The binder covered a mixed surface on a putative TetR family transcriptional regulator from Microscilla. Helices supplied a hydrophobic patch bordered by charged side chains, and a neighbouring loop offered exposed backbone groups. All structures and changes in binding described here came from computation, not measurement.

Target sequence: MKPKDEAKDKAIKQATLDLVFEKGMAGVKMSEVAKKASIGTGSLYTYYKDKEALIETLYQDIEKQGTEILFKSISPDLPYPIKVKKVCFNYMTYLIKHQKEVVFKEQYQRSPFCYHTEEALSMDEKAARLIALINEGKNQHYLKQIPDLEMMLALDGIIKSIIHHYQMARQPVTQSIKERIFSICWDSLKA

Starting binder sequence: SRYQGDKGYQYLKYRLKQIVSPVFSADDDDDDDEDDKKEKPRLVRTLLRIAMEGEADDAGMDAALAEYLKEHGSSKNPKKVERVFRKAREFFAQ

Computed backbone of the complex, before any changes:
Amino acid sequence: MKPKDEAKDKAIKQATLDLVFEKGMAGVKMSEVAKKASIGTGSLYTYYKDKEALIETLYQDIEKQGTEILFKSISPDLPYPIKVKKVCFNYMTYLIKHQKEVVFKEQYQRSPFCYHTEEALSMDEKAARLIALINEGKNQHYLKQIPDLEMMLALDGIIKSIIHHYQMARQPVTQSIKERIFSICWDSLKA
Amino acid sequence: SRYQGDKGYQYLKYRLKQIVSPVFSADDDDDDDEDDKKEKPRLVRTLLRIAMEGEADDAGMDAALAEYLKEHGSSKNPKKVERVFRKAREFFAQ
């Protein structure tokens, strides 16, 4: 039994990502995905049995990529504030370079797909590593003693809000801007 | 939902897995490992839906437990399911 054609599978996933960005996840139809991927609708169903399977597989790929980007070049030996800075900078880079994936994840979280699929449980490495990083900082007295979720939400909100501003204004996010964003984030978290 | 957004969803999913998995590892030998493989993700999905839909209060948890046992509990160990729901209720109350 031959596995899926990787080039066609990539085209299907890219077409889906583009359509979700253009018209929202709820409005995407399998026939439109096939058309945009330049394949027959019947051929699409040999890759994915339904829209739910396609959405879930794409979500898993996006989460895997995002996790790899978020934790790139982070050594356990780094001083703690430097680890946090690298994670924050990696996240800013992700938001700038992977906007379609960000929109996809946000729509996924607001949809029934996020709790109706068999694969809902597979992508928790990011949460575990973020929580471990936070607890390291709390245990070493670098960080305030506030709930982990609130710290994660605060960082996410600060970074996303400011990055979104510059993207809407069509202004580049310079190194100076990234440094200011991190300074705001660090001052909100430090003990 | 108090768990809205990517970070809330990821945190919730992680914590629910930490609640469910130990209950199935720490207690009685099961008659069938395949039943546990299906039960754990089903419990996480159920609790995730309850939390994401804002139904994690006592009444919502009571209703969901009753519905779950009606649909899935006739051939399973309802003790493990009840323990999971109790731990999840404690988590949601934080």

The binder's first helix ran along the target's helices, from K105 and Q109 to I131, L149 and D156. Its second helix lay against the target's Y115 and the loop residue L121.

## Trial 1: P41I

The binder's P41, in the second helix, had no consistent contact with the target. Replacing it with isoleucine improved predicted binding, and this design became the current lead. I41 rested against the target's L121. The gain probably came from pairing these hydrophobic side chains, and perhaps from removing a proline from a helix.

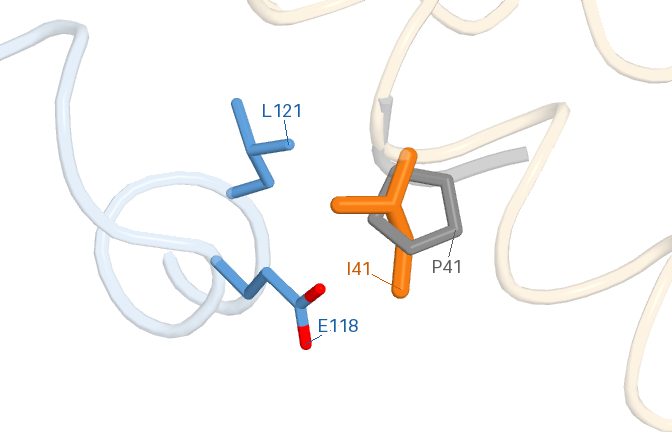
P41I beside the target's E118 and L121, with the old side chain gray, the new one orange and target residues blue. In every panel, a dashed line is a polar contact in that particular model; the text goes by what most predictions agree on, which may be fewer bonds.

## Trial 2: Q10Y

Q10, in the binder's first helix, hydrogen-bonded to the target's Y59 and E63 and touched K126. With tyrosine there, predicted binding was reduced. Y10 bonded to the target's E63, Q109 and K126, but the binder's D6 lost its salt bridge to K126 and I41 left the target's L121. The ring may have been too bulky for this polar site.

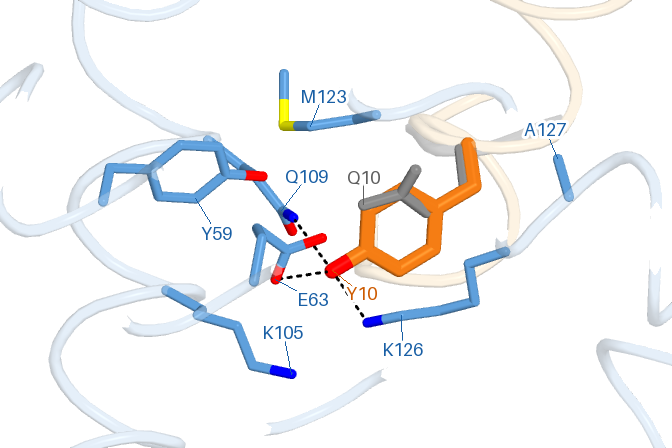
Q10Y with the target's Y59, E63, Q109 and K126.

## Trial 3: Y11F, K17R, I41G

The binder's Y11 lay against the target's I131 and L149, while K17 and I41 both touched its L121. Predicted binding was greatly reduced, and the complex could not be modelled reliably. Losing the tyrosine hydroxyl, enlarging the basic side chain or putting flexible glycine in a helix could each have contributed.

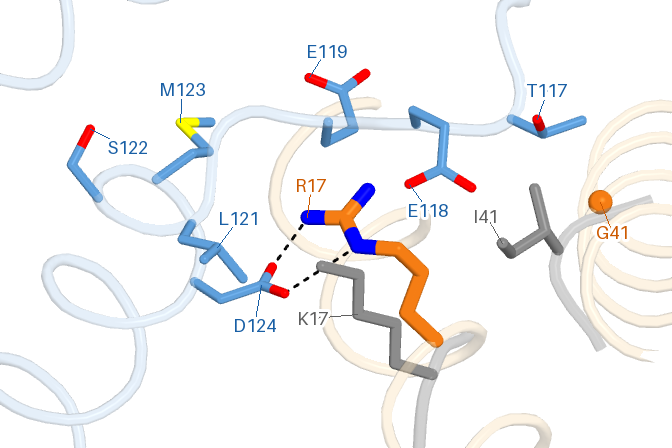
K17R and I41G along the target's loop from T117 to D124.

## Trial 4: D6F, Y9I, R49E

The binder's D6 formed salt bridges with the target's K105 and K126 and bonded to Q109, though it sat near the like-charged E63. Y9 touched the target's Q109 and bonded to the C114 backbone, and R49 leaned on its Y115. Together the mutations sharply reduced predicted binding, leaving no dependable pose. The removal of D6's charge was only one plausible cause.

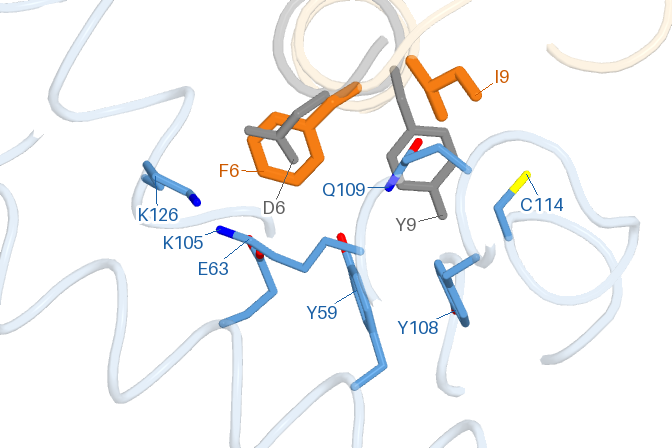
D6F and Y9I near the target's K105, Q109, C114 and K126.

## Trial 5: R45W

R45, in the binder's second helix, lay across the target's Y115 and H116. Tryptophan reduced predicted binding by a wide margin. W45 touched the target's H116, A120 and L121, but hydrogen bonds from the binder's D6, Y9 and E53 to the target disappeared. A rigid ring in place of a flexible, polar chain seems to have shifted both helices.

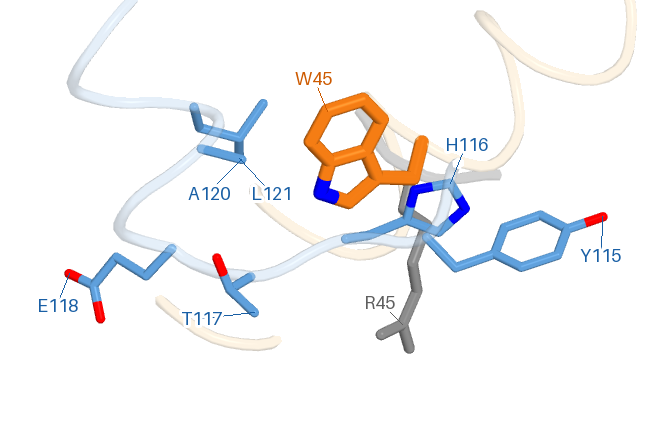
R45W with the target's Y115, H116, A120 and L121.

## Trial 6: G8V, R49H, E53F

The binder's G8 only grazed the target's L149 and L153. R49 and E53 both rested on the target's Y115, and E53 also hydrogen-bonded to it. Predicted binding was much reduced, and the binder's placement became uncertain. Valine may have crowded the space glycine left, or the new rings may have suited Y115 poorly.

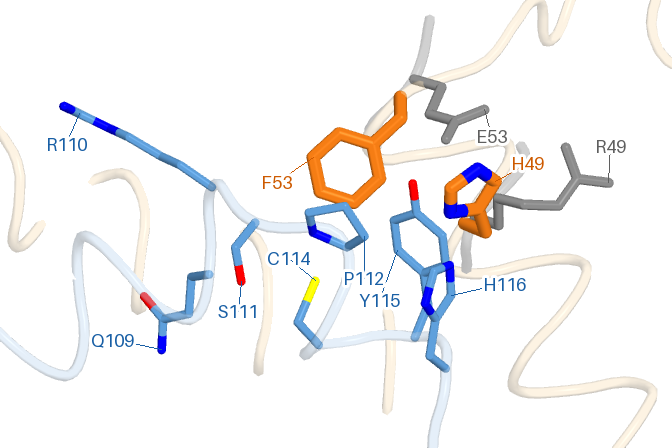
E53F and R49H near the target's Y115, with the variant overlaid on the earlier design's pose.

## Trial 7: Y11H

This mutation altered the binder's Y11 alone, where it met the target's I131 and L149. Predicted binding was heavily reduced, with no trustworthy arrangement of the chains. Histidine, smaller and more polar, was probably a poor partner for those aliphatic side chains.

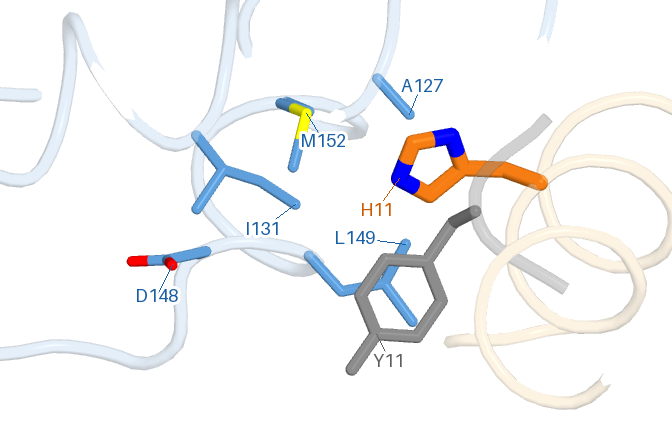
Y11H among the target's I131, L149 and M152.

## Trial 8: Y11W, V44A, R49Y

Besides the binder's Y11, on the target's I131 and L149, this trial changed V44, which brushed the target's L121, and R49, which touched its Y115. A large reduction in predicted binding followed, and the pose was unresolved. Tryptophan may have been too large, although the accompanying mutations left that open.

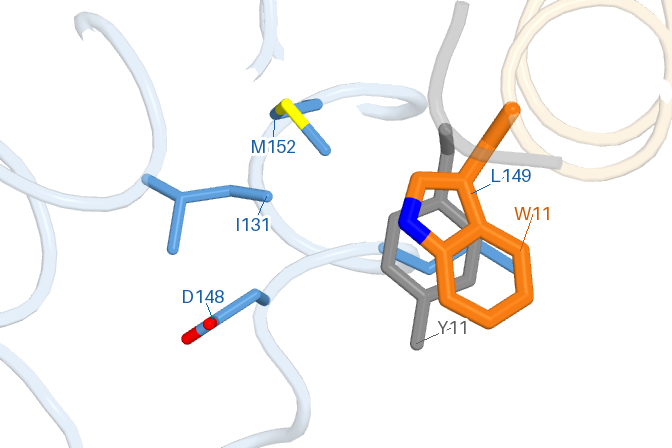
Y11W near the target's I131, D148, L149 and M152.

## Trial 9: L48A

L48, in the binder's second helix, sat against the target's Y115. Shortening it to alanine greatly reduced predicted binding and gave no reliable complex. Leucine likely provided hydrophobic cover for the tyrosine ring, and may also have supported the binder's own fold.

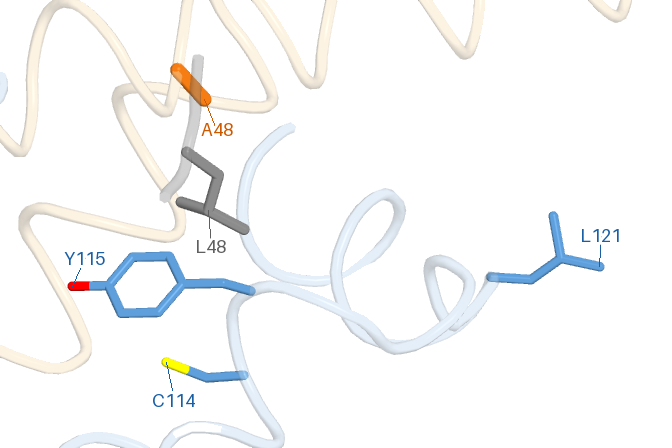
L48A with the target's C114, Y115 and L121.

## Trial 10: Y3H, Q10S, L48K

The binder's loop residue Y3 lightly touched the target's L149, Q10 bonded to its Y59 and E63, and L48 met its Y115. Predicted binding was severely reduced, and the binder could not be placed with confidence. Given trial 9, replacing L48 with charged lysine was a reasonable suspect, though it was not tested alone.

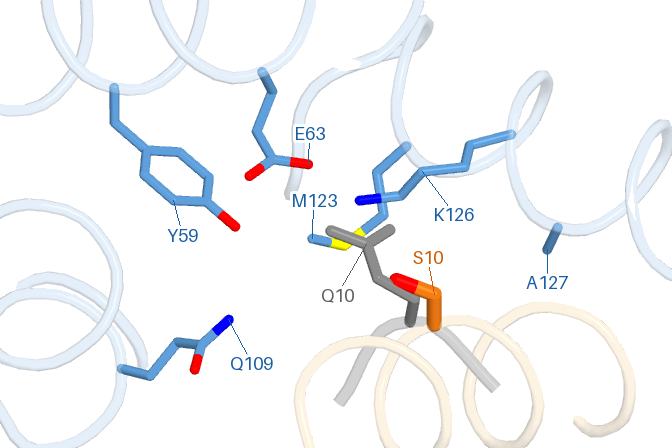
Q10S near the target's Y59, E63 and K126.

## Trial 11: Y3L, D6Y, Y9V

The binder's Y3 skimmed the target's L149, D6 paired with its K105 and K126, and Y9 lay against its Q109 and C114. The combination left predicted binding far lower, without a credible pose. As in trial 4, the acid at position 6 and the ring at position 9 went together, so their effects could not be separated.

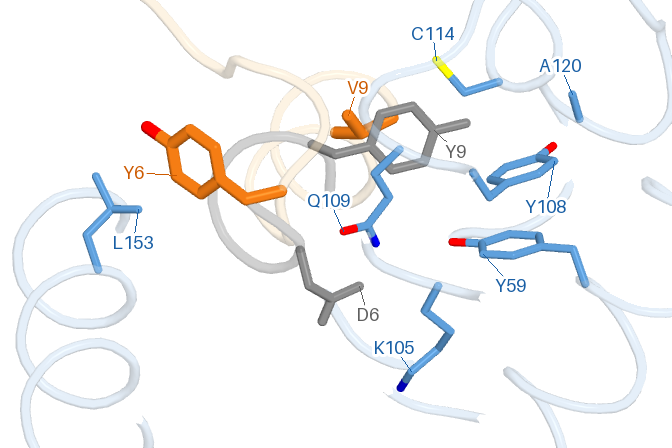
D6Y and Y9V near the target's K105, Y108, Q109 and C114.

## Trial 12: Y9Q

The binder's Y9 touched the target's Q109 and C114 and hydrogen-bonded to the C114 backbone. Glutamine alone reduced predicted binding drastically, and the modelled complex was unreliable. Since glutamine can also form hydrogen bonds, the flat aromatic surface was probably what this site missed.

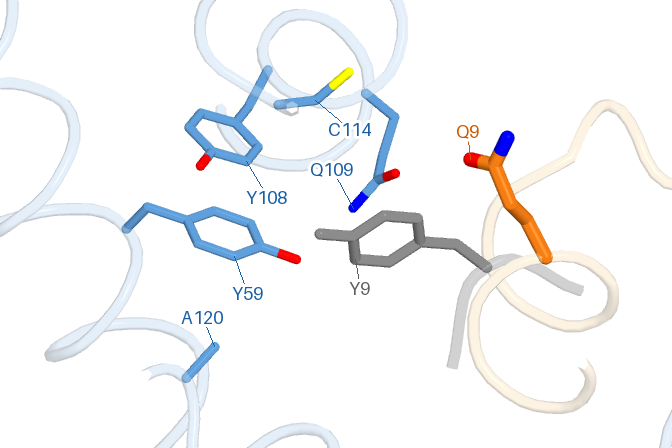
Y9Q with the target's Y59, Y108, Q109 and C114.

## Trial 13: G5N, R45I, M52S

G5, in a binder loop, made marginal contact with the target's Q109. R45 lay over the target's Y115 and H116, and M52 also met Y115. Predicted binding was again greatly reduced, with no convincing pose. Shorter side chains at positions 45 and 52 may have uncovered Y115, but no individual cause was established.

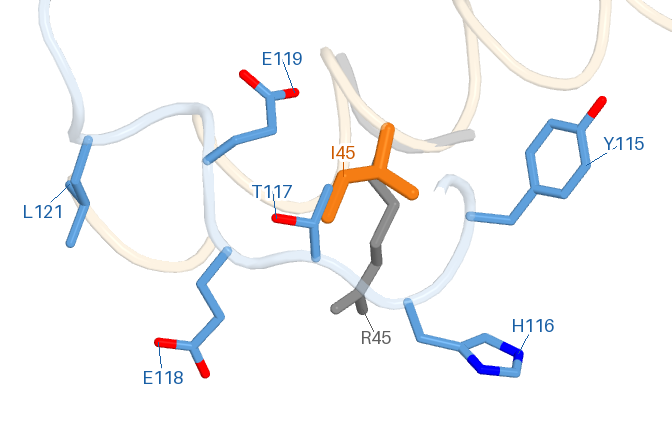
R45I beside the target's Y115, H116 and E118.

## Trial 14: K7F

K7, in the binder's first helix, formed a salt bridge with the target's D156, bonded to Y91 and touched M152. Phenylalanine improved predicted binding, and the variant became the current lead, retaining P41I. F7 nestled among the target's L70, Y91, K126, L130, M152, L155 and D156, and its backbone bonded to D156. Filling this largely hydrophobic pocket apparently outweighed the lost salt bridge.

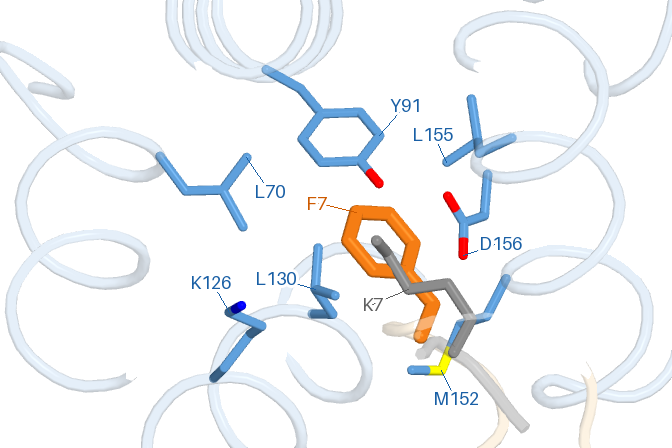
K7F among the target's L70, Y91, L130, M152, L155 and D156.

## Trial 15: R2P, K40Q, R45Q

The binder's R2 grazed the target's L153, and K40 touched its L121. In the current lead, R45 lay on the target's Y115 and H116, bonded to the H116 and T117 backbone and formed a salt bridge with E118. Predicted binding was essentially unchanged, so the mutations were not kept. P2 made no lasting contact, Q40 still touched L121, and Q45 preserved the backbone bonds, which suggested that these mattered more than the charge.

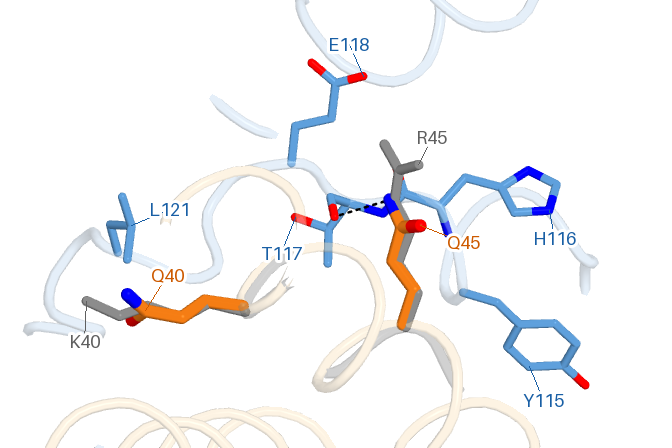
R45Q and K40Q with the target's H116, T117, E118 and L121.

## Trial 16: Y3M, R45Y, R49V

The binder's Y3 touched the target's L149 and bonded through its backbone to Q109. R45 engaged the target from Y115 to E118, and R49 rested on Y115. These mutations reduced predicted binding. M3 only brushed the target's L153, while V49 stayed on Y115. Y45 touched C114 and Y115 but lacked arginine's backbone bonds and salt bridge, a possible contributor to the loss.

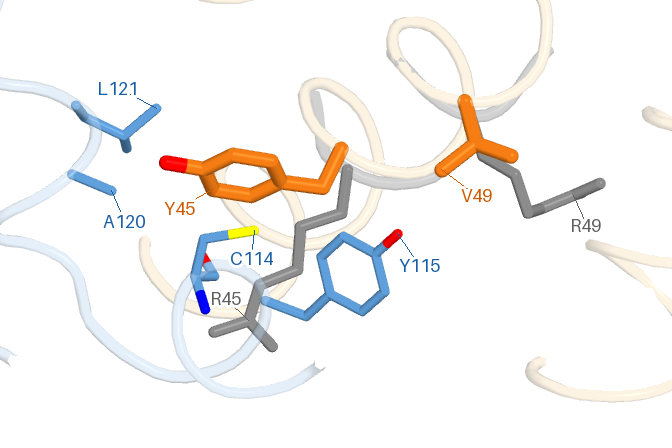
R45Y and R49V near the target's C114 and Y115, with the old binder overlaid on the new pose.

## Trial 17: Y9F, Q10S, K17Q

The binder's Y9 met the target's Y108, Q109 and C114, and Q10 bonded to its Y59 and E63. K17 paired with the target's D124 and bonded to the E119 and S122 backbone. Predicted binding improved, and all three mutations were kept.

F9 held the ring contacts without the hydrogen bond to C114. S10 bonded to the target's D124 and K126, Q17 bonded to the backbone of L121, S122 and D124, and the binder's K13 gained a salt bridge with E63. The polar network may have fitted better, but no mutation could be credited alone, and Q10S had also appeared in the much poorer variant of trial 10.

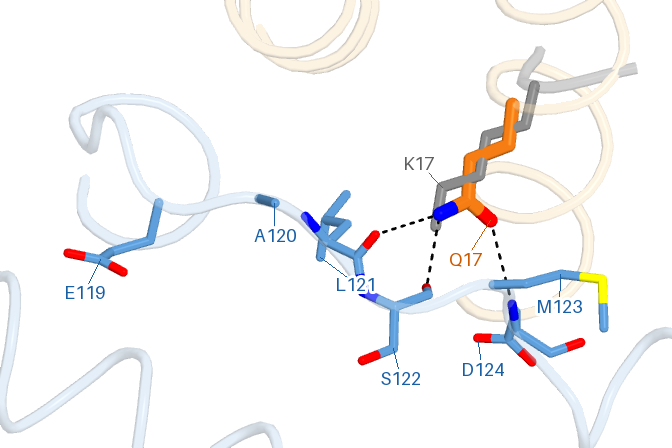
K17Q along the target's loop from E119 to D124.

## What the predictions favored

The best design came from trial 17 and carried K7F, Y9F, Q10S, K17Q and P41I. Its interface was confidently modelled, and its predicted binding was greatly improved over the start.

Final binder sequence: SRYQGDFGFSYLKYRLQQIVSPVFSADDDDDDDEDDKKEKIRLVRTLLRIAMEGEADDAGMDAALAEYLKEHGSSKNPKKVERVFRKAREFFAQ

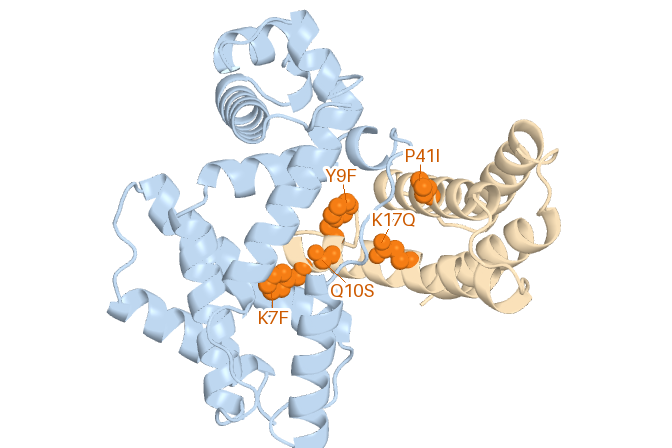
The final complex, with the target pale blue, the binder pale orange and side chains differing from the start as orange spheres.

On the binder's first helix, the predictions favored phenylalanine at position 7 for the pocket lined by the target's L70, L130 and M152. They favored an aromatic ring at 9 against the target's Y108 and C114, and tyrosine at 11 against its I131 and L149. Polar residues completed this face: D6 by the target's K105 and K126, and S10, K13 and Q17 around its D124, although none was tested in isolation.

On the second helix, they favored isoleucine at 41 beside the target's loop and a flexible hydrogen-bond donor at 45, arginine or possibly glutamine. Leucine was preferred at 48, even though it was not among the final design's modelled contacts. R49 and E53 remained against the target's Y115.

The clearest changes to avoid, each of which reduced predicted binding on its own, were glutamine at 9, tyrosine at 10, histidine at 11, tryptophan at 45 and alanine at 48.